# A minibinder meets an Arenimonas STAS/SEC14 domain

Phenylalanine, with its flat, oily ring, was the most distinctive residue of the site we examined. It occurred twice there, on a largely helical surface of a STAS/SEC14 domain-containing protein from Arenimonas.

Here is that target: MTWKVQYLADEDVVQVTAQGLHDRAMLRELTRDAVAAGHRHGTPRFLIDHRLTRLALGTAEIFDMPKRGEDAGFGNQLRIAILIDADGPARADFEFYAVQCGNLGIHFMRLFFDRDQAMEWLKSDRRPPG

And here is the starting minibinder, 66 residues long: MEEEEALRELEEIAEILEERYGVTTPEDLAARLIEFAEKNPRNLRRIFGREFVRAFVRRREERLAQ

Computed backbone of the complex, before any changes:
């Protein structure tokens, strides 16, 4: 198992903790698992911890990643913080993904290096930003 | 070679733009590919410059017109 899904009841957040090498299919299943947990617990707030993740994605796959996330259940009524390692090997790929999200007008997802800042953002506004 | 890989990536992006992003004209395709190349941190190299992209789109259009 290369990810674990938990509901943080005190925070009302679904946390996904991922590790190891992830390809497109694994990211799709991770997303589906997260969305299912959000539905089960009635929360739109997600912390996806990718600090120990490496990505096995080509440039075209990263380019299309925001639309594939929407296909798997991410949408504008959710609030998704992605936590990454500032010095990790996947940083450039996640930054490319974030640029592509912005190009598509997707604002319900945001990258963070600091877990406390991610959690504060998840709790700071009850309306989705976009 | 690095240029061959760049061309394959541009072709894959071009197909995605046409299939999933509603791009229908060569001018739109070139504009979107230039934006991709300028904003893509993985491809800060000069091979994804404006002239490279325009040449790619022109050659692609010539190929498809056959």
């Amino acid at each position: 198992m290369t990810w674990k899904v938990q509901y943080l009841a005190d925070e009302d957040v679904v946390q996904v903790t991922a590790q190891g090498l992830h390809d497109r299919a694994m990211l799709r299943e991770l997303t589906r698992d997260a969305v299912a947990a959000g539905h089960r617990h009635g929360t739109p707030r997600f912390l996806i911890d990718h600090r120990l993740t490496r990505l096995a994605l080509g440039t075209a796959e990263i380019f299309d990643m925001p639309k594939r996330g929407e296909d798997a259940g991410f949408g504008n009524q959710l609030r998704i913080a992605i936590l990454i390692d500032a010095d990790g090997p996947a940083r450039a790929d996640f930054e490319f993904y974030a640029v592509q999200c912005g190009n598509l007008g997707i604002h319900f997802m945001r990258l963070f290096f600091d877990r406390d800042q991610a959690m504060e953002w998840l709790k700071s506004d009850r309306r989705p930003p976009g | 070679m690095e240029e061959e890989e760049a061309l394959r990536e541009l072709e894959e992006i071009a197909e995605i733009l046409e299939e999933r992003y509603g791009v229908t004209t060569p001018e739109d395709l070139a504009a979107r590919l230039i934006e991709f190349a300028e904003k893509n941190p993985r491809n800060l190299r000069r091979i994804f410059g404006r002239e490279f992209v325009r040449a790619f789109v022109r050659r692609r259009e010539e190929r498809l017109a056959q």

Every structure and every verdict on binding came from prediction, with nothing measured at the bench. At each step, a script placed mutations in the best binder so far, which we will call the template. The starting design had no reliable docked position.

## 1. I13→W/R20→Q

We began with I13→W/R20→Q, and predicted affinity fell. Both mutations lay in the binder's first helix, one adding a bulky ring and the other removing a positive charge. Neither version could be placed on the target with confidence, so no contact explained the drop. The starting design remained the template.

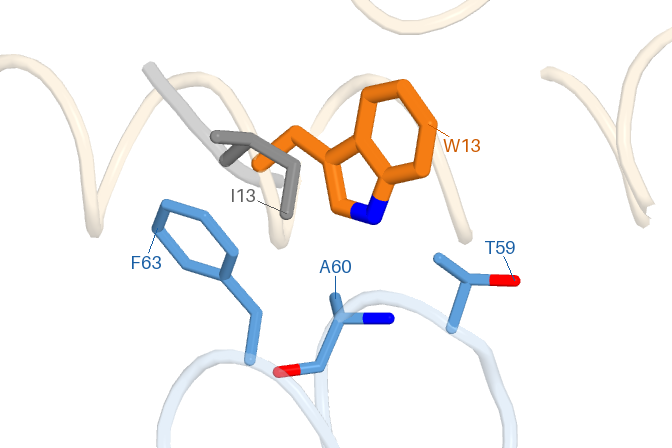
I13→W beside target T59, A60 and F63, with the old side chain in gray, the new one in orange and target residues in blue. Throughout, dashed lines are the polar contacts of just the one model drawn; the description keeps to bonds found in a majority of the models.

## 2. F36→Y/N40→V

With F36→Y/N40→V, predicted affinity rose sharply. A well-defined complex now appeared. Y36, in the binder's second helix, lay against target F63, V99, Q100 and N103 and hydrogen-bonded to Q100, while V40, in the following loop, rested on target F96.

Tyrosine offers a ring for nonpolar neighbors and a hydroxyl for polar ones, and valine plausibly suited an aromatic face better than asparagine had. The two arrived together, so they shared the credit. This became the template.

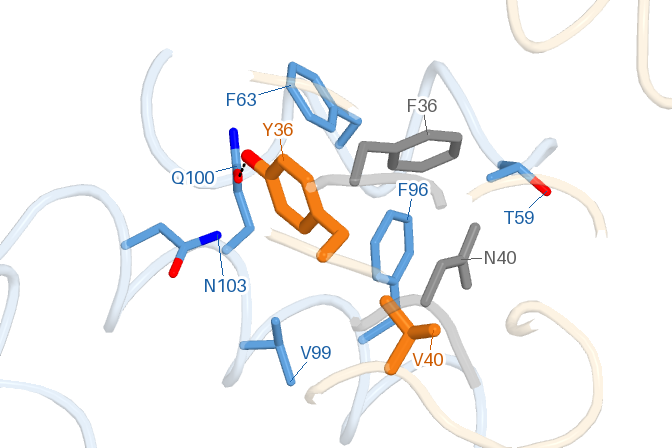
F36→Y/N40→V among target F63, F96, V99, Q100 and N103.

## 3. K39→Q/P41→M

K39→Q/P41→M was predicted to be severely damaging. In the template, K39 ended the second helix, touching target V99 and hydrogen-bonding to N103, and the loop residue P41 nestled against target A92, E95 and F96. The variant had no dependable docking. Glutamine's shorter reach, or the loss of proline's rigidity, may have been responsible. The template stayed.

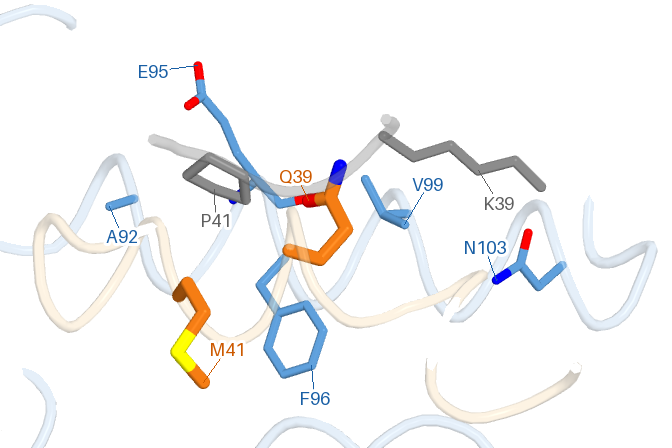
K39→Q/P41→M overlaid on the template's pose, near target A92, E95, F96, V99 and N103.

## 4. R8→A/L17→M

Predicted affinity rose with R8→A/L17→M. Both sat in the first helix. Position 8 made no lasting contact as either residue, and M17 leaned on target F63 just as leucine had, so the contacts left the gain unexplained. Perhaps flexible methionine fitted the ring more closely, or alanine favored the helix. Both mutations joined the template.

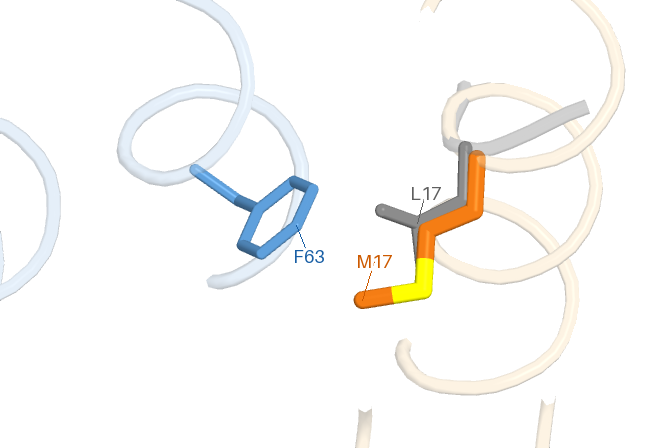
L17→M next to target F63.

## 5. E9→M/Y21→N

For E9→M/Y21→N, the prediction was a steep fall in affinity. E9, in the first helix, had touched target G58 and T59 and hydrogen-bonded to the backbone of T59 and A60. A carboxylate suits the start of a target helix, where backbone NH groups lack partners; methionine is a poor substitute. Y21, in the loop after the binder's first helix, had covered target F63 and L104 and hydrogen-bonded to Q100, a span asparagine could hardly match. No trustworthy complex remained, and the pair was discarded.

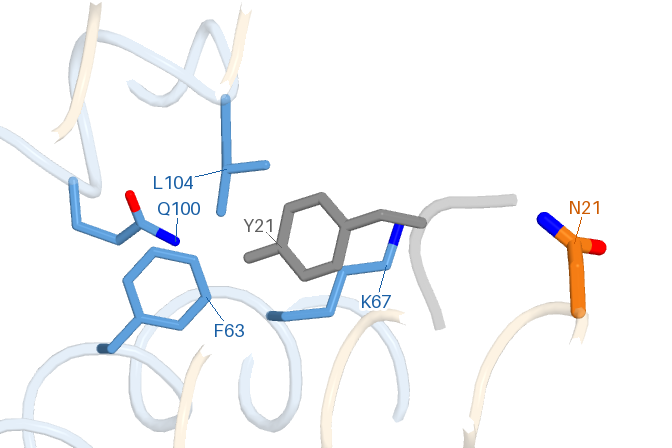
Y21→N overlaid on the template's pose, near target F63, K67, Q100 and L104.

## 6. I13→L/L44→R

I13→L/L44→R was predicted to do heavy damage. L13 kept isoleucine's contacts with target A60 and F63. In the third helix, L44 had rested on target T59 and F96; arginine left F96, touched T59 and I62, hydrogen-bonded to T59 and the L57 backbone, and formed a salt bridge with D93.

Binder R20, Y36 and V40 picked up contacts too, but E9 lost G58 and its backbone hydrogen bonds. The new interactions apparently did not repay what was given up, and we kept the template.

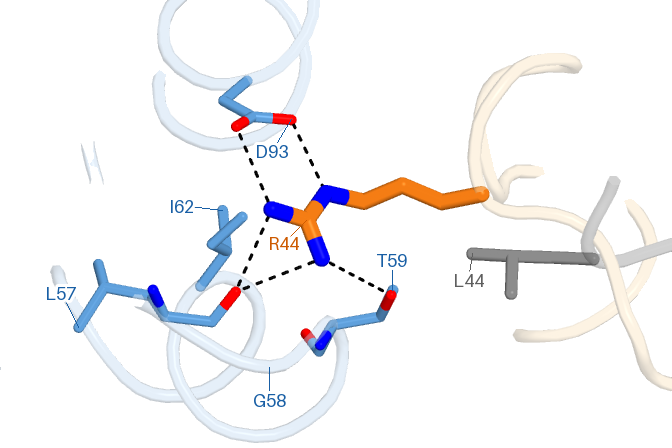
L44→R near target L57, G58, T59, I62 and D93, with the template overlaid on the new pose.

## 7. Y21→R/V40→L

Predicted affinity plunged with Y21→R/V40→L. The binder docked differently, and neither new loop residue held a stable contact. Arginine had replaced the ring serving target F63, Q100 and L104, and leucine may have been too long for valine's seat on F96. Either could have displaced the binder. Neither was retained.

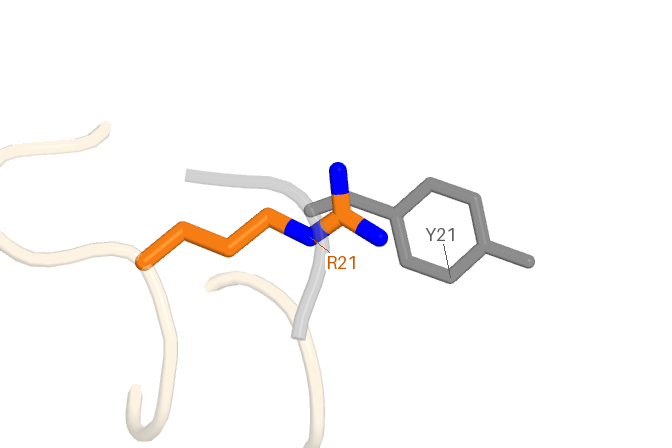
Y21→R, with the template overlaid on the new pose and no target residue near enough to draw.

## 8. K39→I/F48→L

The pair K39→I/F48→L also brought a large fall in predicted affinity. I39 touched target F96 and V99 but could not make lysine's hydrogen bond to N103. In the third helix, F48 had met F96, whereas the smaller leucine found no regular partner.

Farther off, binder R20 gained contact with target D64, but Y36 lost its bond to Q100, and E9 lost G58 and its bond to the T59 backbone. The disturbance seemed to spread across the interface, and the template stood.

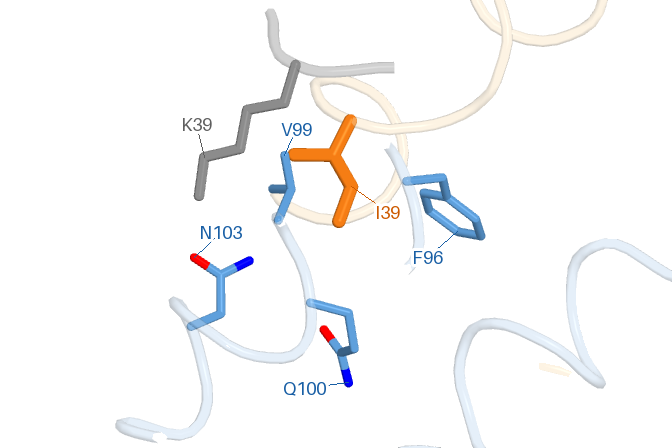
K39→I near target F96, V99, Q100 and N103, with the template overlaid on the new pose.

## 9. P41→A/L44→E

P41→A/L44→E was predicted to be highly damaging. Proline and leucine had both touched target F96, and neither replacement kept a steady hold on anything. The binder shifted: N43 reached F96 and R20 reached D64, but E9 came away from G58 and T59, and E12 approached the like-charged target E61. Shrinking one nonpolar side chain and charging another probably weakened the grip around F96. The variant was set aside.

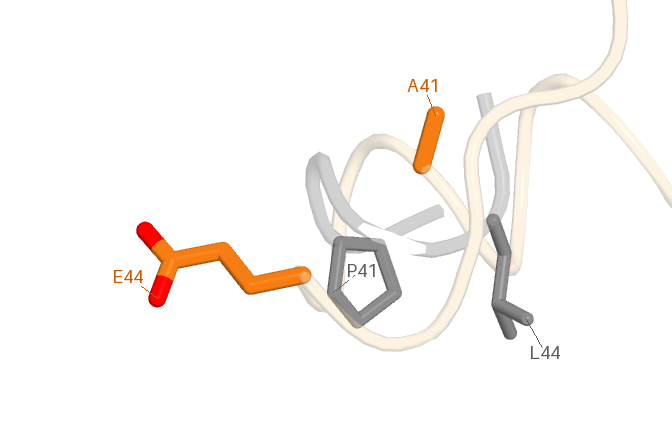
P41→A/L44→E, with the template overlaid on the new pose and no target residue near enough to draw.

## 10. I13→L/I16→L

Under I13→L/I16→L, predicted affinity fell a long way. Both first-helix positions still touched target F63. Position 13 traded A60 for T59, while position 16 kept D64 and added A60. Binder R20 and Y21 made new contacts around target K67 and D64, but E9 again lost G58 and its backbone hydrogen bonds.

Notice that leucine and isoleucine differ only in where they branch. That may have been enough to reseat the helix. The template kept its isoleucines.

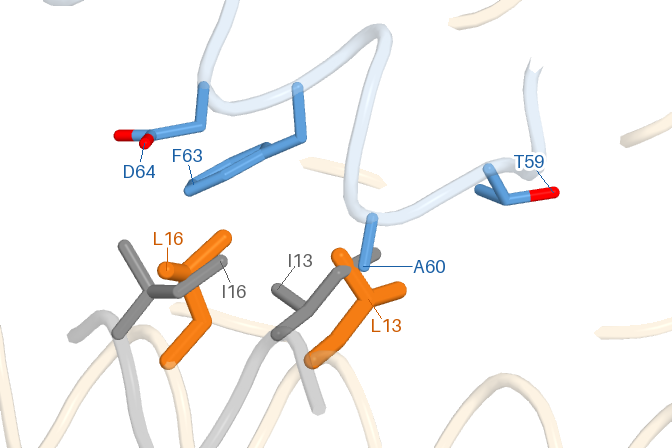
I13→L/I16→L against target T59, A60, F63 and D64.

## 11. E9→A/V40→N

E9→A/V40→N sent predicted affinity sharply down. Alanine removed the carboxylate that had engaged the backbone of target T59 and A60, and asparagine restored the original polar residue opposite F96. No convincing complex formed. The result fitted a role for either position without separating them, and both mutations were dropped.

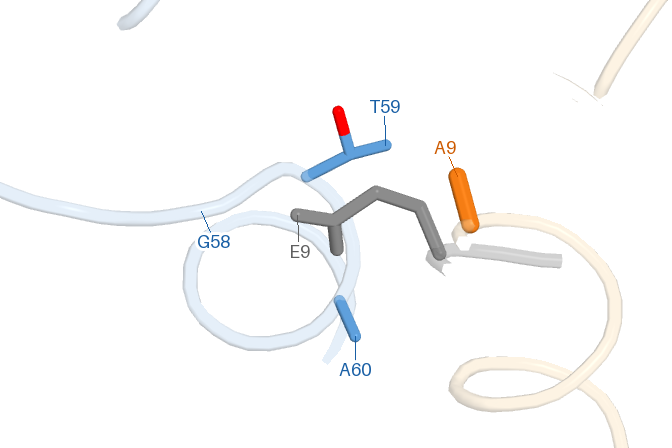
E9→A beside target G58, T59 and A60.

## 12. V40→Y/F48→W

The prediction for V40→Y/F48→W was severe damage. Both binder positions had touched target F96, and both now carried larger side chains. The docking became uncertain. Extra aromatic surface might sound attractive beside a phenylalanine, but there may have been no room for it. The template was unchanged.

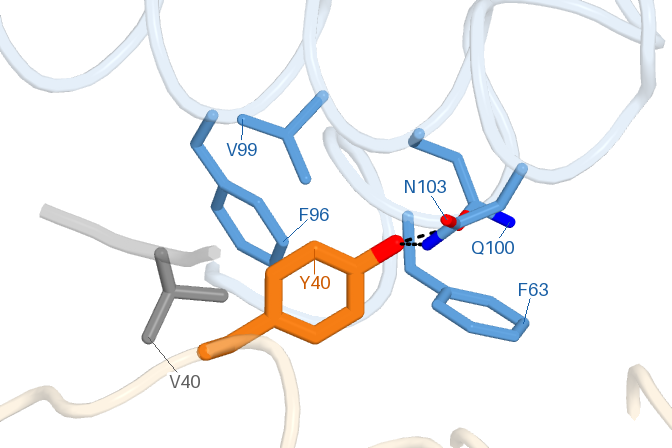
V40→Y near target F63, F96, V99, Q100 and N103.

## 13. E12→K/L44→M

Predicted affinity fell with E12→K/L44→M, though less drastically. K12, in the first helix, touched target A60 as glutamate had, despite the reversed charge. M44 stayed on F96 but let go of T59, and binder P41 lost target E95. Methionine seemed to preserve only part of leucine's fit, though the charge reversal could also have contributed. The template was retained.

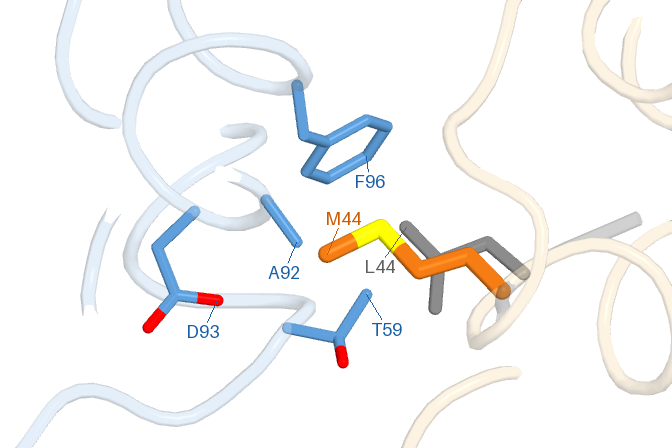
L44→M near target T59, A92, D93 and F96.

## 14. I16→N/K39→I

I16→N/K39→I was predicted to be very damaging. I16 had lain against target F63 and D64, and asparagine offered that ring a smaller, polar neighbor that also tends to disfavor helices. Isoleucine at 39 once more removed the group that had hydrogen-bonded to N103. The binder could no longer be placed reliably, and neither mutation went forward.

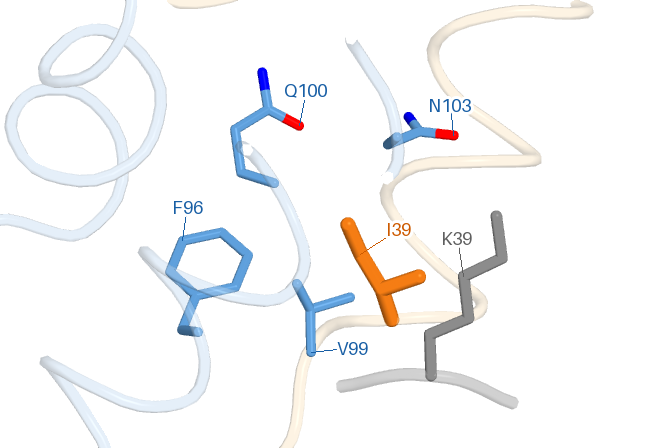
K39→I near target F96, V99, Q100 and N103.

## 15. Y21→W/P41→Y

A large drop in predicted affinity followed Y21→W/P41→Y. Tryptophan kept an aromatic ring at the position facing target F63 and L104, but lacked tyrosine's hydroxyl for Q100. Tyrosine at 41 put a bulky side chain where compact proline had met A92, E95 and F96. With no credible docking to inspect, crowding was only a possible explanation. The template held.

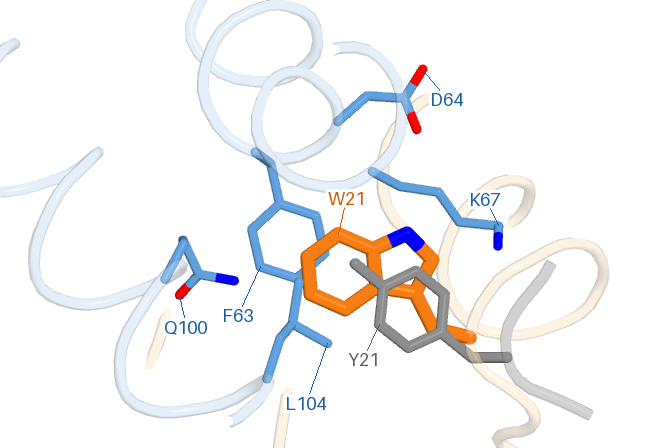
Y21→W near target F63, D64, K67, Q100 and L104.

## 16. Y21→N/Y36→R

Y21→N/Y36→R lowered predicted affinity greatly. In the template, Y21 touched target F63 and L104, Y36 stretched across F63, F96, V99, Q100 and N103, and both hydrogen-bonded to Q100. Without them the binder adopted another orientation, and neither replacement made a persistent contact. Hydrogen-bonding ability without the rings was apparently insufficient. This variant was also rejected.

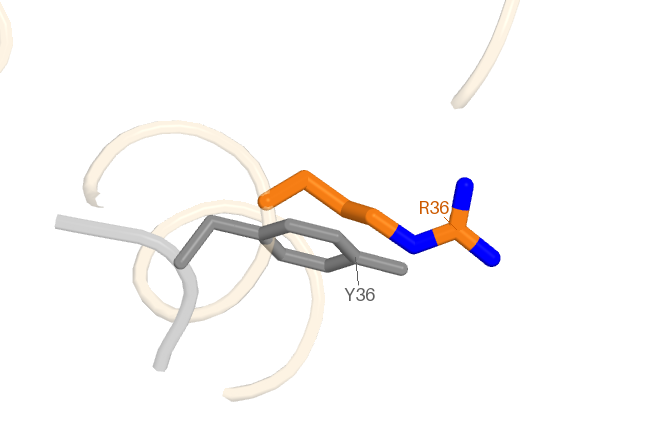
Y21→N/Y36→R is shown at its Y36→R position, with the template overlaid on the new pose and no target residue near enough to draw.

## What the predictions favored

The best design was the template from step 4, carrying R8→A/L17→M/F36→Y/N40→V. Its predicted affinity was far above that of the start, and its interface was modelled with confidence.

Its sequence was: MEEEEALAELEEIAEIMEERYGVTTPEDLAARLIEYAEKVPRNLRRIFGREFVRAFVRRREERLAQ

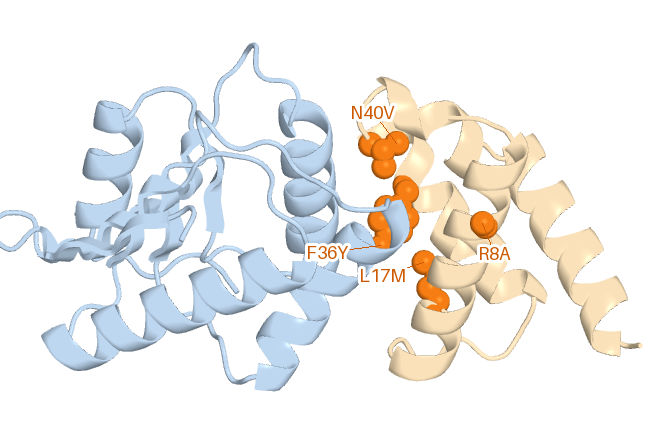
The whole final complex, with the target in pale blue, the binder in pale orange and side chains that differ from the start as orange spheres.

So what did this target want? Mutations always came in pairs, so the preferences at single positions were inferences. Above all, the predictions favored close-fitting nonpolar cover for its phenylalanines. Target F63 took binder I13, I16, M17 and Y21, while F96 took compact V40 and P41 together with L44 and F48. Y36 bridged the rings, and tyrosine at both 21 and 36 supplied hydrogen bonds to target Q100.

At the edges, the predictions favored glutamate at 9 for the backbone of target T59 and A60, and lysine at 39 for V99 and N103. Binder R20 formed a salt bridge with target D64, though it also sat near the like-charged R68, and its value was not established.

The changes to avoid, on these predictions, were added bulk at 21, 40, 41 or 48, polar or charged replacements in the nonpolar core, and even subtle reshaping that cost E9 its hydrogen bonds. Keeping that arrangement intact appeared to matter more than adding new contacts.